Reshaping a minibinder for a Drosophila nuclease-like domain

The target is the TNase-like domain of Staphylococcal nuclease domain-containing protein 1 from Drosophila melanogaster: KDFSGTVVEVFNGDAINVRLSNGQVKKVFFSSIRPPRDQRAVVGTDGEEIVKAPPRGKNYRPLYEIPHMFDAREFLRKKLINKKVQCNLDYISPPRENFPEKYCYTVSIGGQNVAEAMVAKGLATCVRYRQDDDQRSSAYDQLIAAEQQAIKGLKGLHAK

The starting binder has 64 residues and three helices: GYEYTKEEFLERVEEIMEDALEEGATSEELEYLGEQALDDFAEWFPDEDDSELNAIIKYFLEQN

The site is mostly loops. Binder helix 2 sets acidic side chains against the target's R34, R37, R96 and K102, and rests Y32 among target N12, P35, L63 and M69. Helix 1 lies against target P54 and Y60, while helix 3 reaches target E97, N98 and F99. All structures and binding outcomes here are computed, and none is measured. Each step makes one or more swaps in the best design so far.

Problem: What does I57F do in binder helix 3?

Solution: It is predicted to weaken binding and is dropped. The isoleucine rests against target N98 and F99. A rigid ring may fit poorly there, but the variant cannot be placed reliably enough to tell.

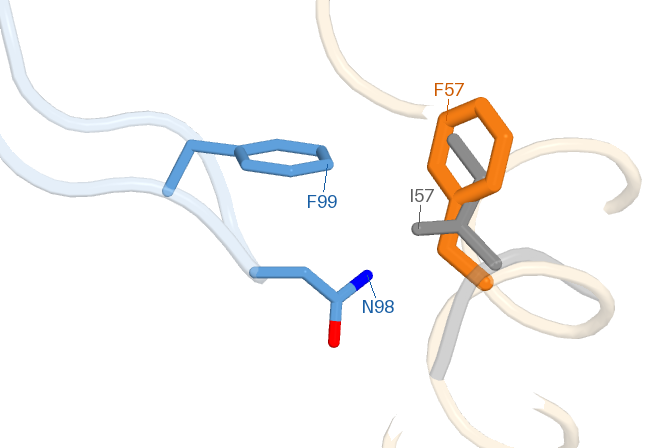
I57F beside target N98 and F99, with the old side chain gray, the new one orange and target residues blue. Only one of the repeated predictions is pictured each time, with dashes for its possible hydrogen bonds; the text counts only contacts that most of the models share.

Problem: How does E43Y+W44Y+N54Q+F60Y fare, in helices 2 and 3?

Solution: Predicted affinity falls, so the starting design stays. Binder E43 forms salt bridges with target R34 and R37, which tyrosine cannot make, and binder N54 hydrogen-bonds to target N98. Binder W44 and F60 have no lasting contacts. Without a trustworthy structure of the variant, the cause remains open.

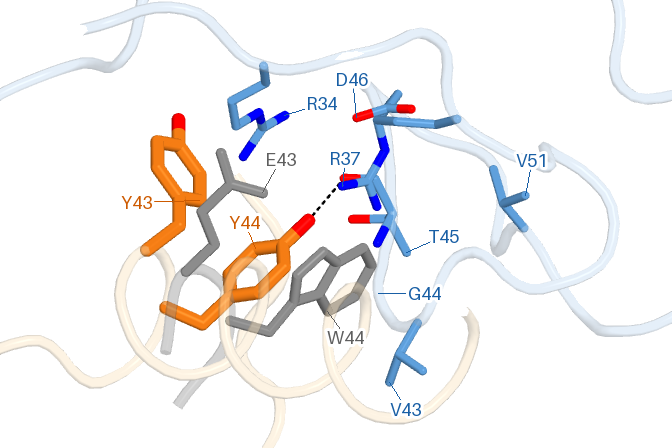
W44Y and E43Y near target R34, R37, V43 and V51.

Problem: What happens with I16Y+D19E+E23A in helix 1?

Solution: The modelled interface improves, and all three swaps are kept. Where isoleucine only grazes target Y60, binder Y16 lies against target D38, P55 and Y60 and hydrogen-bonds to D38 and the R61 backbone. The binder's longer E19 reaches the backbone of target K58, N59 and Y60, while A23 still touches that tyrosine. Binder E29 and L33 lose their hold on target Y60, but the added reach and hydrogen bonding plausibly outweigh this.

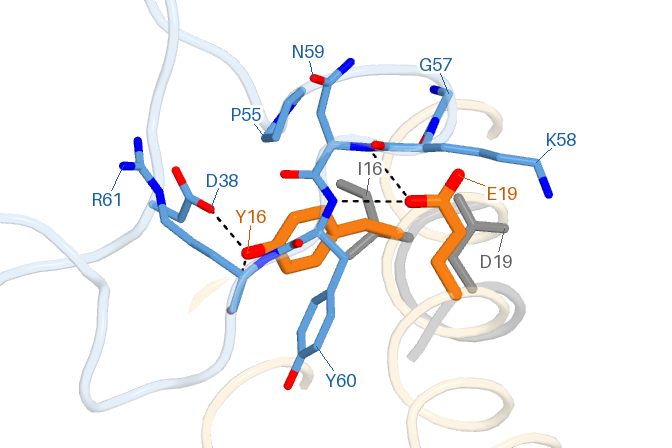
I16Y and D19E with target D38, P55, K58, N59, Y60 and R61.

Problem: What is the effect of W44Y alone, in helix 2?

Solution: Predicted affinity is about the same, and W44 stays. The position trades contact with target V51 for V43 and a hydrogen bond to target Q39. Meanwhile, binder Y16 loses target D38 and P55, so gains and losses may cancel.

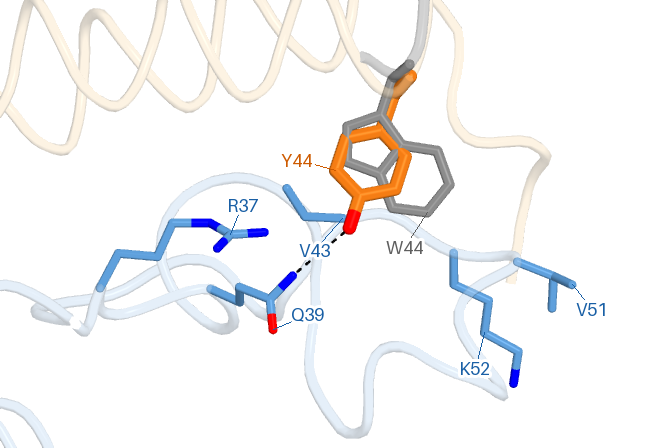
W44Y among target Q39, V43 and V51.

Problem: How does the binder respond to E3P+F9Y+V13A+L33I?

Solution: It is predicted to bind more tightly and becomes the best design so far. P3, in its opening loop, meets target G44 and I50, and Y9 in helix 1 meets target P54. Neither predecessor has a stable contact. Binder position 13 gives up a faint touch on target P54, and I33 in helix 2 remains marginal. The new packing may explain the gain, though no swap is tested alone.

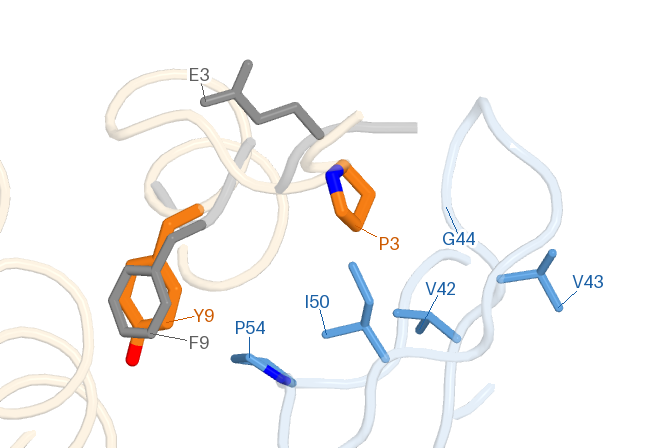
E3P and F9Y with target G44, I50 and P54.

Problem: What comes of Y2W+Y4W+E15T+Y32M?

Solution: The modelled interface deteriorates, and the set is discarded. The loop tryptophans both reach target P54, but binder E15 in helix 1 gives up its salt bridge to target R56. In helix 2, M32 retains target N12, L63 and M69 while losing P35 and the hydrogen bond to the P36 backbone. Extra nonpolar surface may not repay these polar losses.

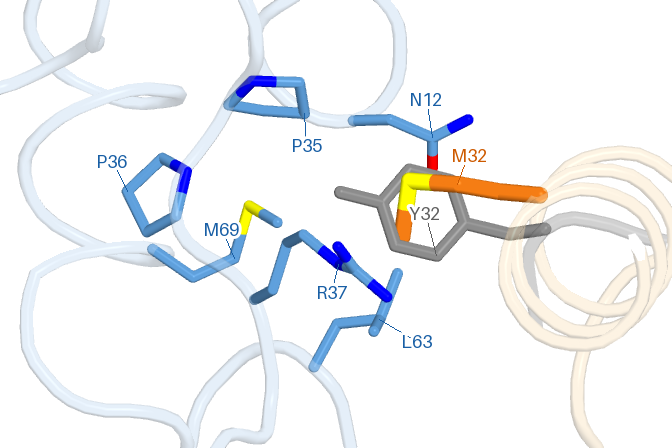
Y32M among target N12, P35, P36, L63 and M69.

Problem: Where does R12Y+Y16V+G34M lead, in helices 1 and 2?

Solution: The variant is predicted to bind more weakly and is set aside. Binder Y12 lies against target P54 and N59, ending a close approach between arginines, and M34 reaches target F99. However, the short V16 only brushes target N59 and Y60, and binder E11 and E15 lose their salt bridges to target R56. Any of these losses could contribute.

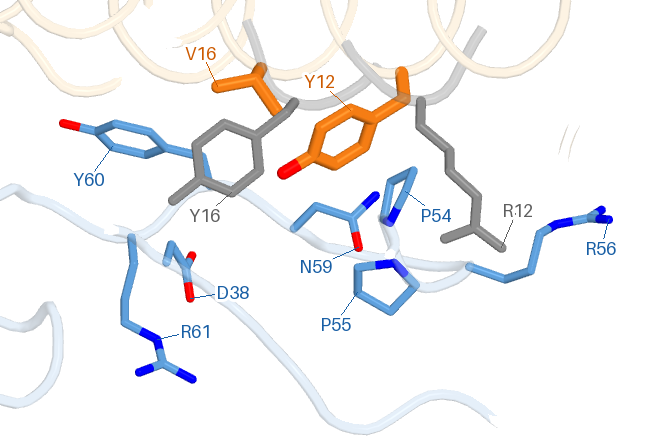
R12Y and Y16V near target D38, P54, R56, N59 and Y60.

Problem: What does A42E change in helix 2?

Solution: Predicted affinity rises slightly, and the swap carries forward. Alanine makes no lasting contact, whereas glutamate forms a salt bridge with target R96, joining binder E35 and D39 around that positive charge. Losses elsewhere, including binder Y4's contact with target V42, may limit the benefit.

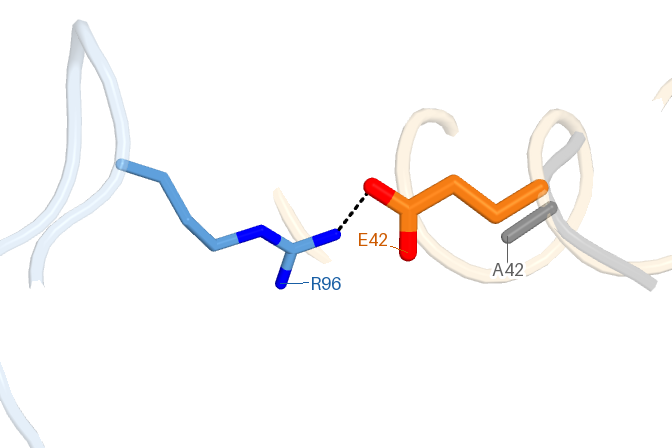
A42E beside target R96.

Problem: How does E11A+R12Y+G34M+W44M compare?

Solution: It is inferior by the score and is not kept. Binder Y12 finds target R56 and G57, M34 finds target F99, and M44 finds target P54, while position 11 stays out of contact. The cost may lie in helix 2, where binder E35 loses its salt bridge to target R96 and Q36 its hydrogen bond to target R34.

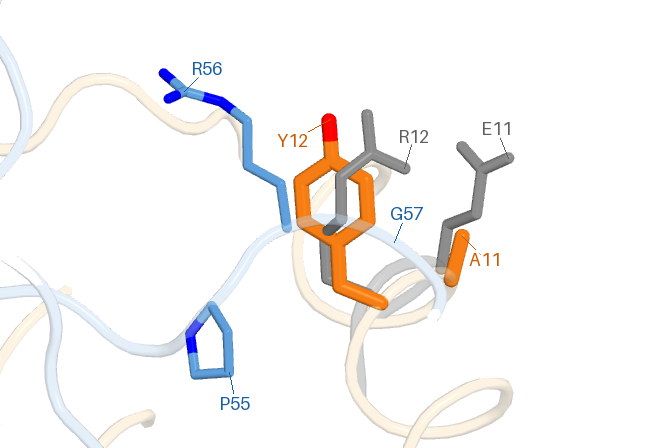
R12Y and E11A near target P55, R56 and G57.

Problem: What follows from E11G+R12F+Y16I+D50T?

Solution: Predicted affinity falls, and the swaps are dropped. Binder F12 still touches target R56, but I16 keeps only target Y60, losing D38 and P55. Binder positions 11 and 50 have no regular partner before or after, although glycine at 11 could destabilize helix 1.

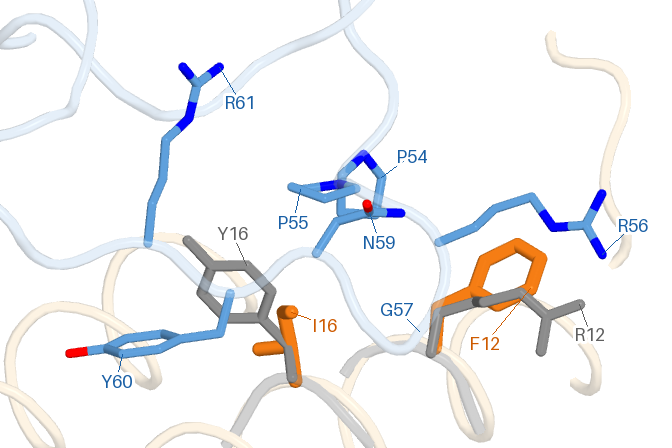
Y16I and R12F with target P55, R56 and Y60.

Problem: What does N54Q do by itself, in helix 3?

Solution: It is predicted to weaken binding, so N54 remains. Glutamine preserves the packing against target E97 and the hydrogen bonding to N98, so local contacts do not explain the result. The longer side chain may disturb the wider fit, as binder I33, E35 and P46 lose interactions with target Y60, R96 and R130, respectively.

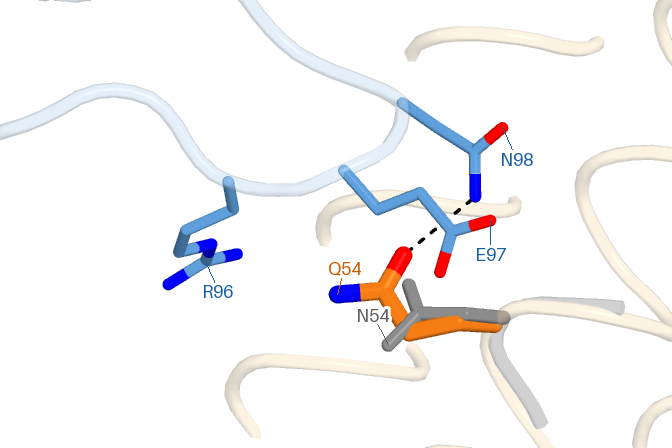
N54Q beside target R96, E97 and N98.

Problem: How does D40W play out in helix 2?

Solution: The modelled interface deteriorates, and D40 stays. Aspartate forms salt bridges with target R34 and R37, whereas tryptophan lies against target R37, D38 and V42. This basic patch seems to value a matching charge above a large ring.

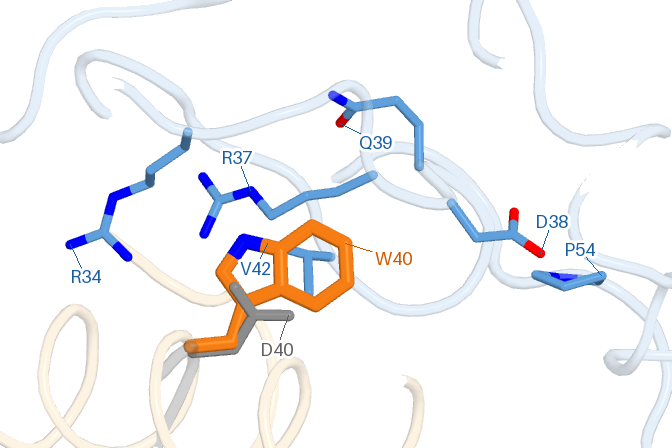
D40W among target R34, R37, D38 and V42.

Problem: What happens with Y16A in helix 1?

Solution: Predicted affinity hardly changes, and Y16 is retained. Alanine loses the contacts with target D38, P55 and Y60, but the binder shifts, bringing its Y2 and Y4 onto target V42. That rearrangement may compensate, which suggests that even a well-connected residue can be dispensable.

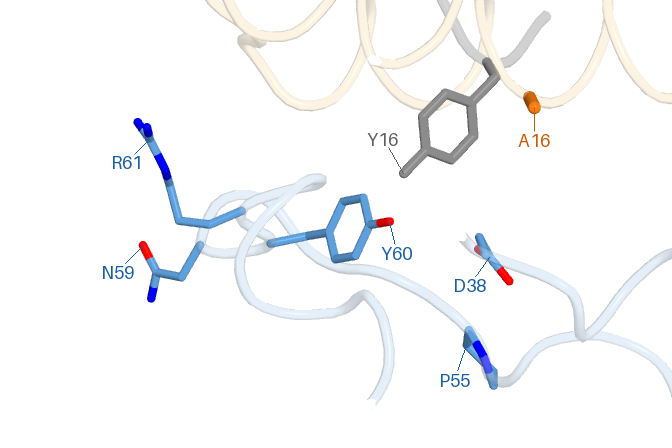
Y16A near target D38, P55 and Y60.

Problem: What is the result of R12Y+E22D+W44M?

Solution: The variant is about level by the score and is not adopted. Binder position 12 moves from target R56 to P54 and N59, M44 meets target V43, and position 22 remains unengaged. Binder Y9 loses target P54 and the opening loop changes partners, apparently for no net benefit.

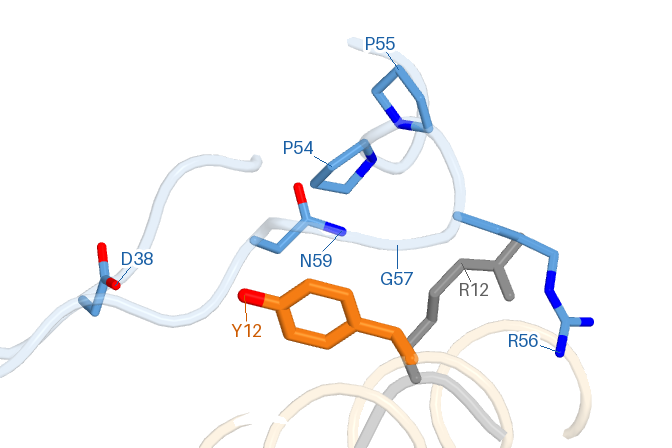
R12Y with target P54, R56 and N59.

Problem: How does Y2M+Q36D+E43L affect the design?

Solution: It is predicted to bind more weakly, so nothing carries forward. Binder D36 gains salt bridges to target R34, R37 and R56, but L43 loses the glutamate's bridge to R34. Binder M2 exchanges packing against target A53 and P54 for backbone hydrogen bonding with T45. The contacts do not reveal which change outweighs the new charge pairs.

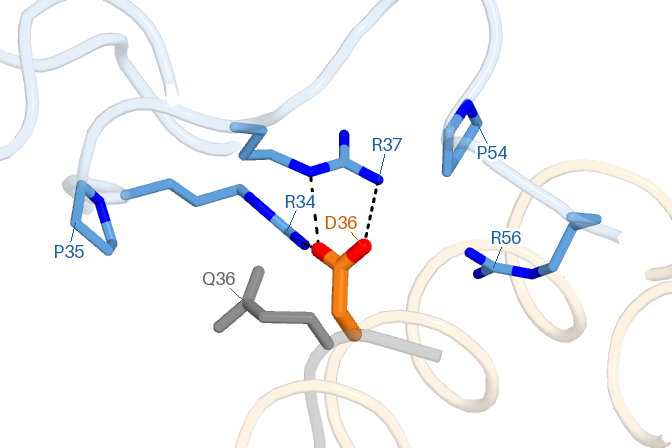
Q36D among target R34, R37 and R56.

Problem: What does Y16V+E31Y+W44M bring?

Solution: Predicted affinity falls, and the set is rejected. Binder Y31 in helix 2 settles against target F99, which glutamate only skims, and M44 stays peripheral. Binder V16 touches target N59 in place of D38, P55 and Y60. The whole binder also moves, making the cause hard to isolate.

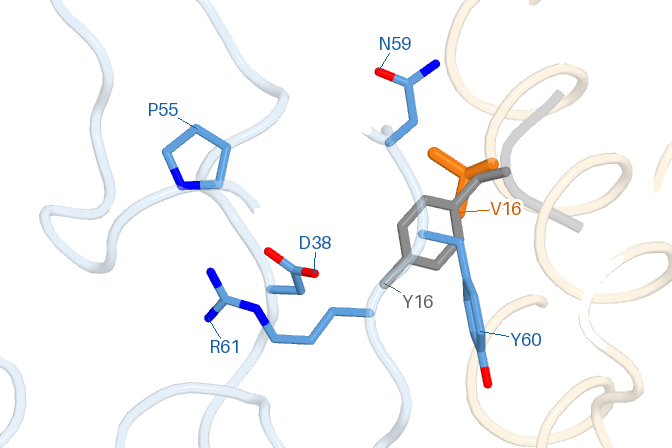
Y16V beside target D38, P55, N59 and Y60.

Problem: What does R12Y do on its own?

Solution: Predicted binding is essentially unchanged, and R12 stays. Tyrosine removes a positive charge near target R56 and contacts target P54, but binder Y9 loses that same proline. Relieving an apparent repulsion seems only to reshuffle contacts here.

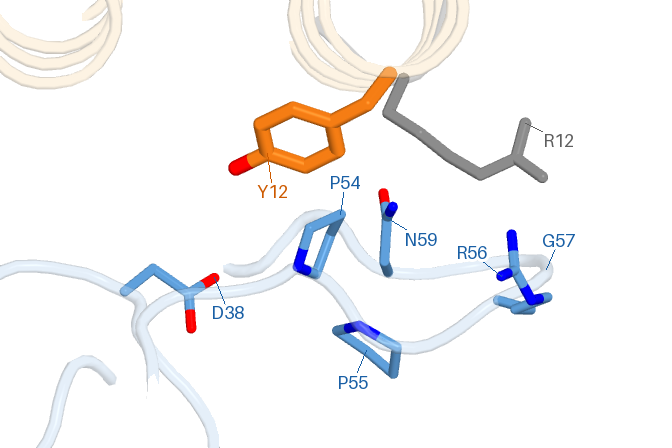
R12Y near target P54, P55 and R56.

Problem: How does Y16V+A23E+W44M turn out?

Solution: It is inferior by the score and is dropped. Binder E23 in helix 1 hydrogen-bonds to the backbone of target K58 and N59, but the binder sits differently. Its V16 meets target A41 instead of the tyrosine's partners, and M44 has no lasting contact. The new placement may cost more than the added bonds return.

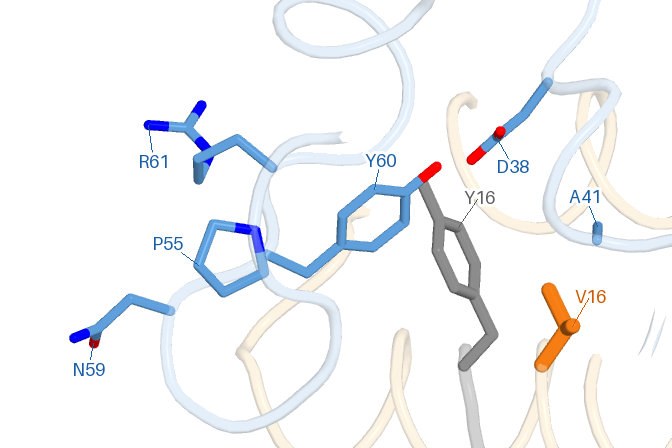
Y16V with target D38, A41, P55 and Y60.

The best design overall comes from step 8 and carries E3P+F9Y+V13A+I16Y+D19E+E23A+L33I+A42E. It is far superior to the start by the score, and its interface is predicted with moderate confidence.

Its sequence is: GYPYTKEEYLERAEEYMEEALEAGATSEELEYIGEQALDDFEEWFPDEDDSELNAIIKYFLEQN

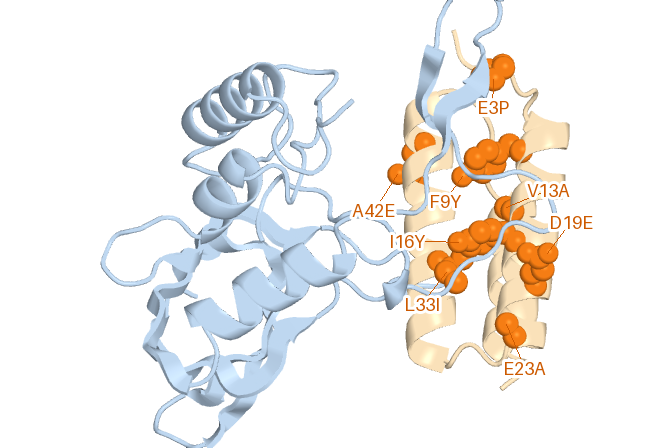
The final complex, with the target pale blue, the binder pale orange and side chains that differ from the start as orange spheres.

Against this target, the predictions favor an acidic helix 2. Binder E35, D39 and E42 pair with target R96, while D40 and E43 face the patch at target R34 and R37. Single swaps support the acid at 40 and, modestly, at 42. Binder Y32 supplies both a ring for packing and a hydrogen bond to the target backbone. In helix 3, N54 and I57 are preferred over the larger glutamine and phenylalanine beside target E97 to F99.

Along the target loop from P54 to Y60, the favored design presents binder Y9 and Y16, a long acid at 19 and alanines at 20 and 23, with P3 packing near target V42 and V51. The swaps here earn their credit as groups. Position 16 tolerates alanine with a shifted binder, although every combination placing valine or isoleucine there fares worse. Tyrosine at 12 or 44 makes little difference.

The predictions argue against trading helix 2 salt bridges for hydrophobic bulk, enlarging the contact residues of helix 3, or judging a new contact without checking what the rest of the binder gives up.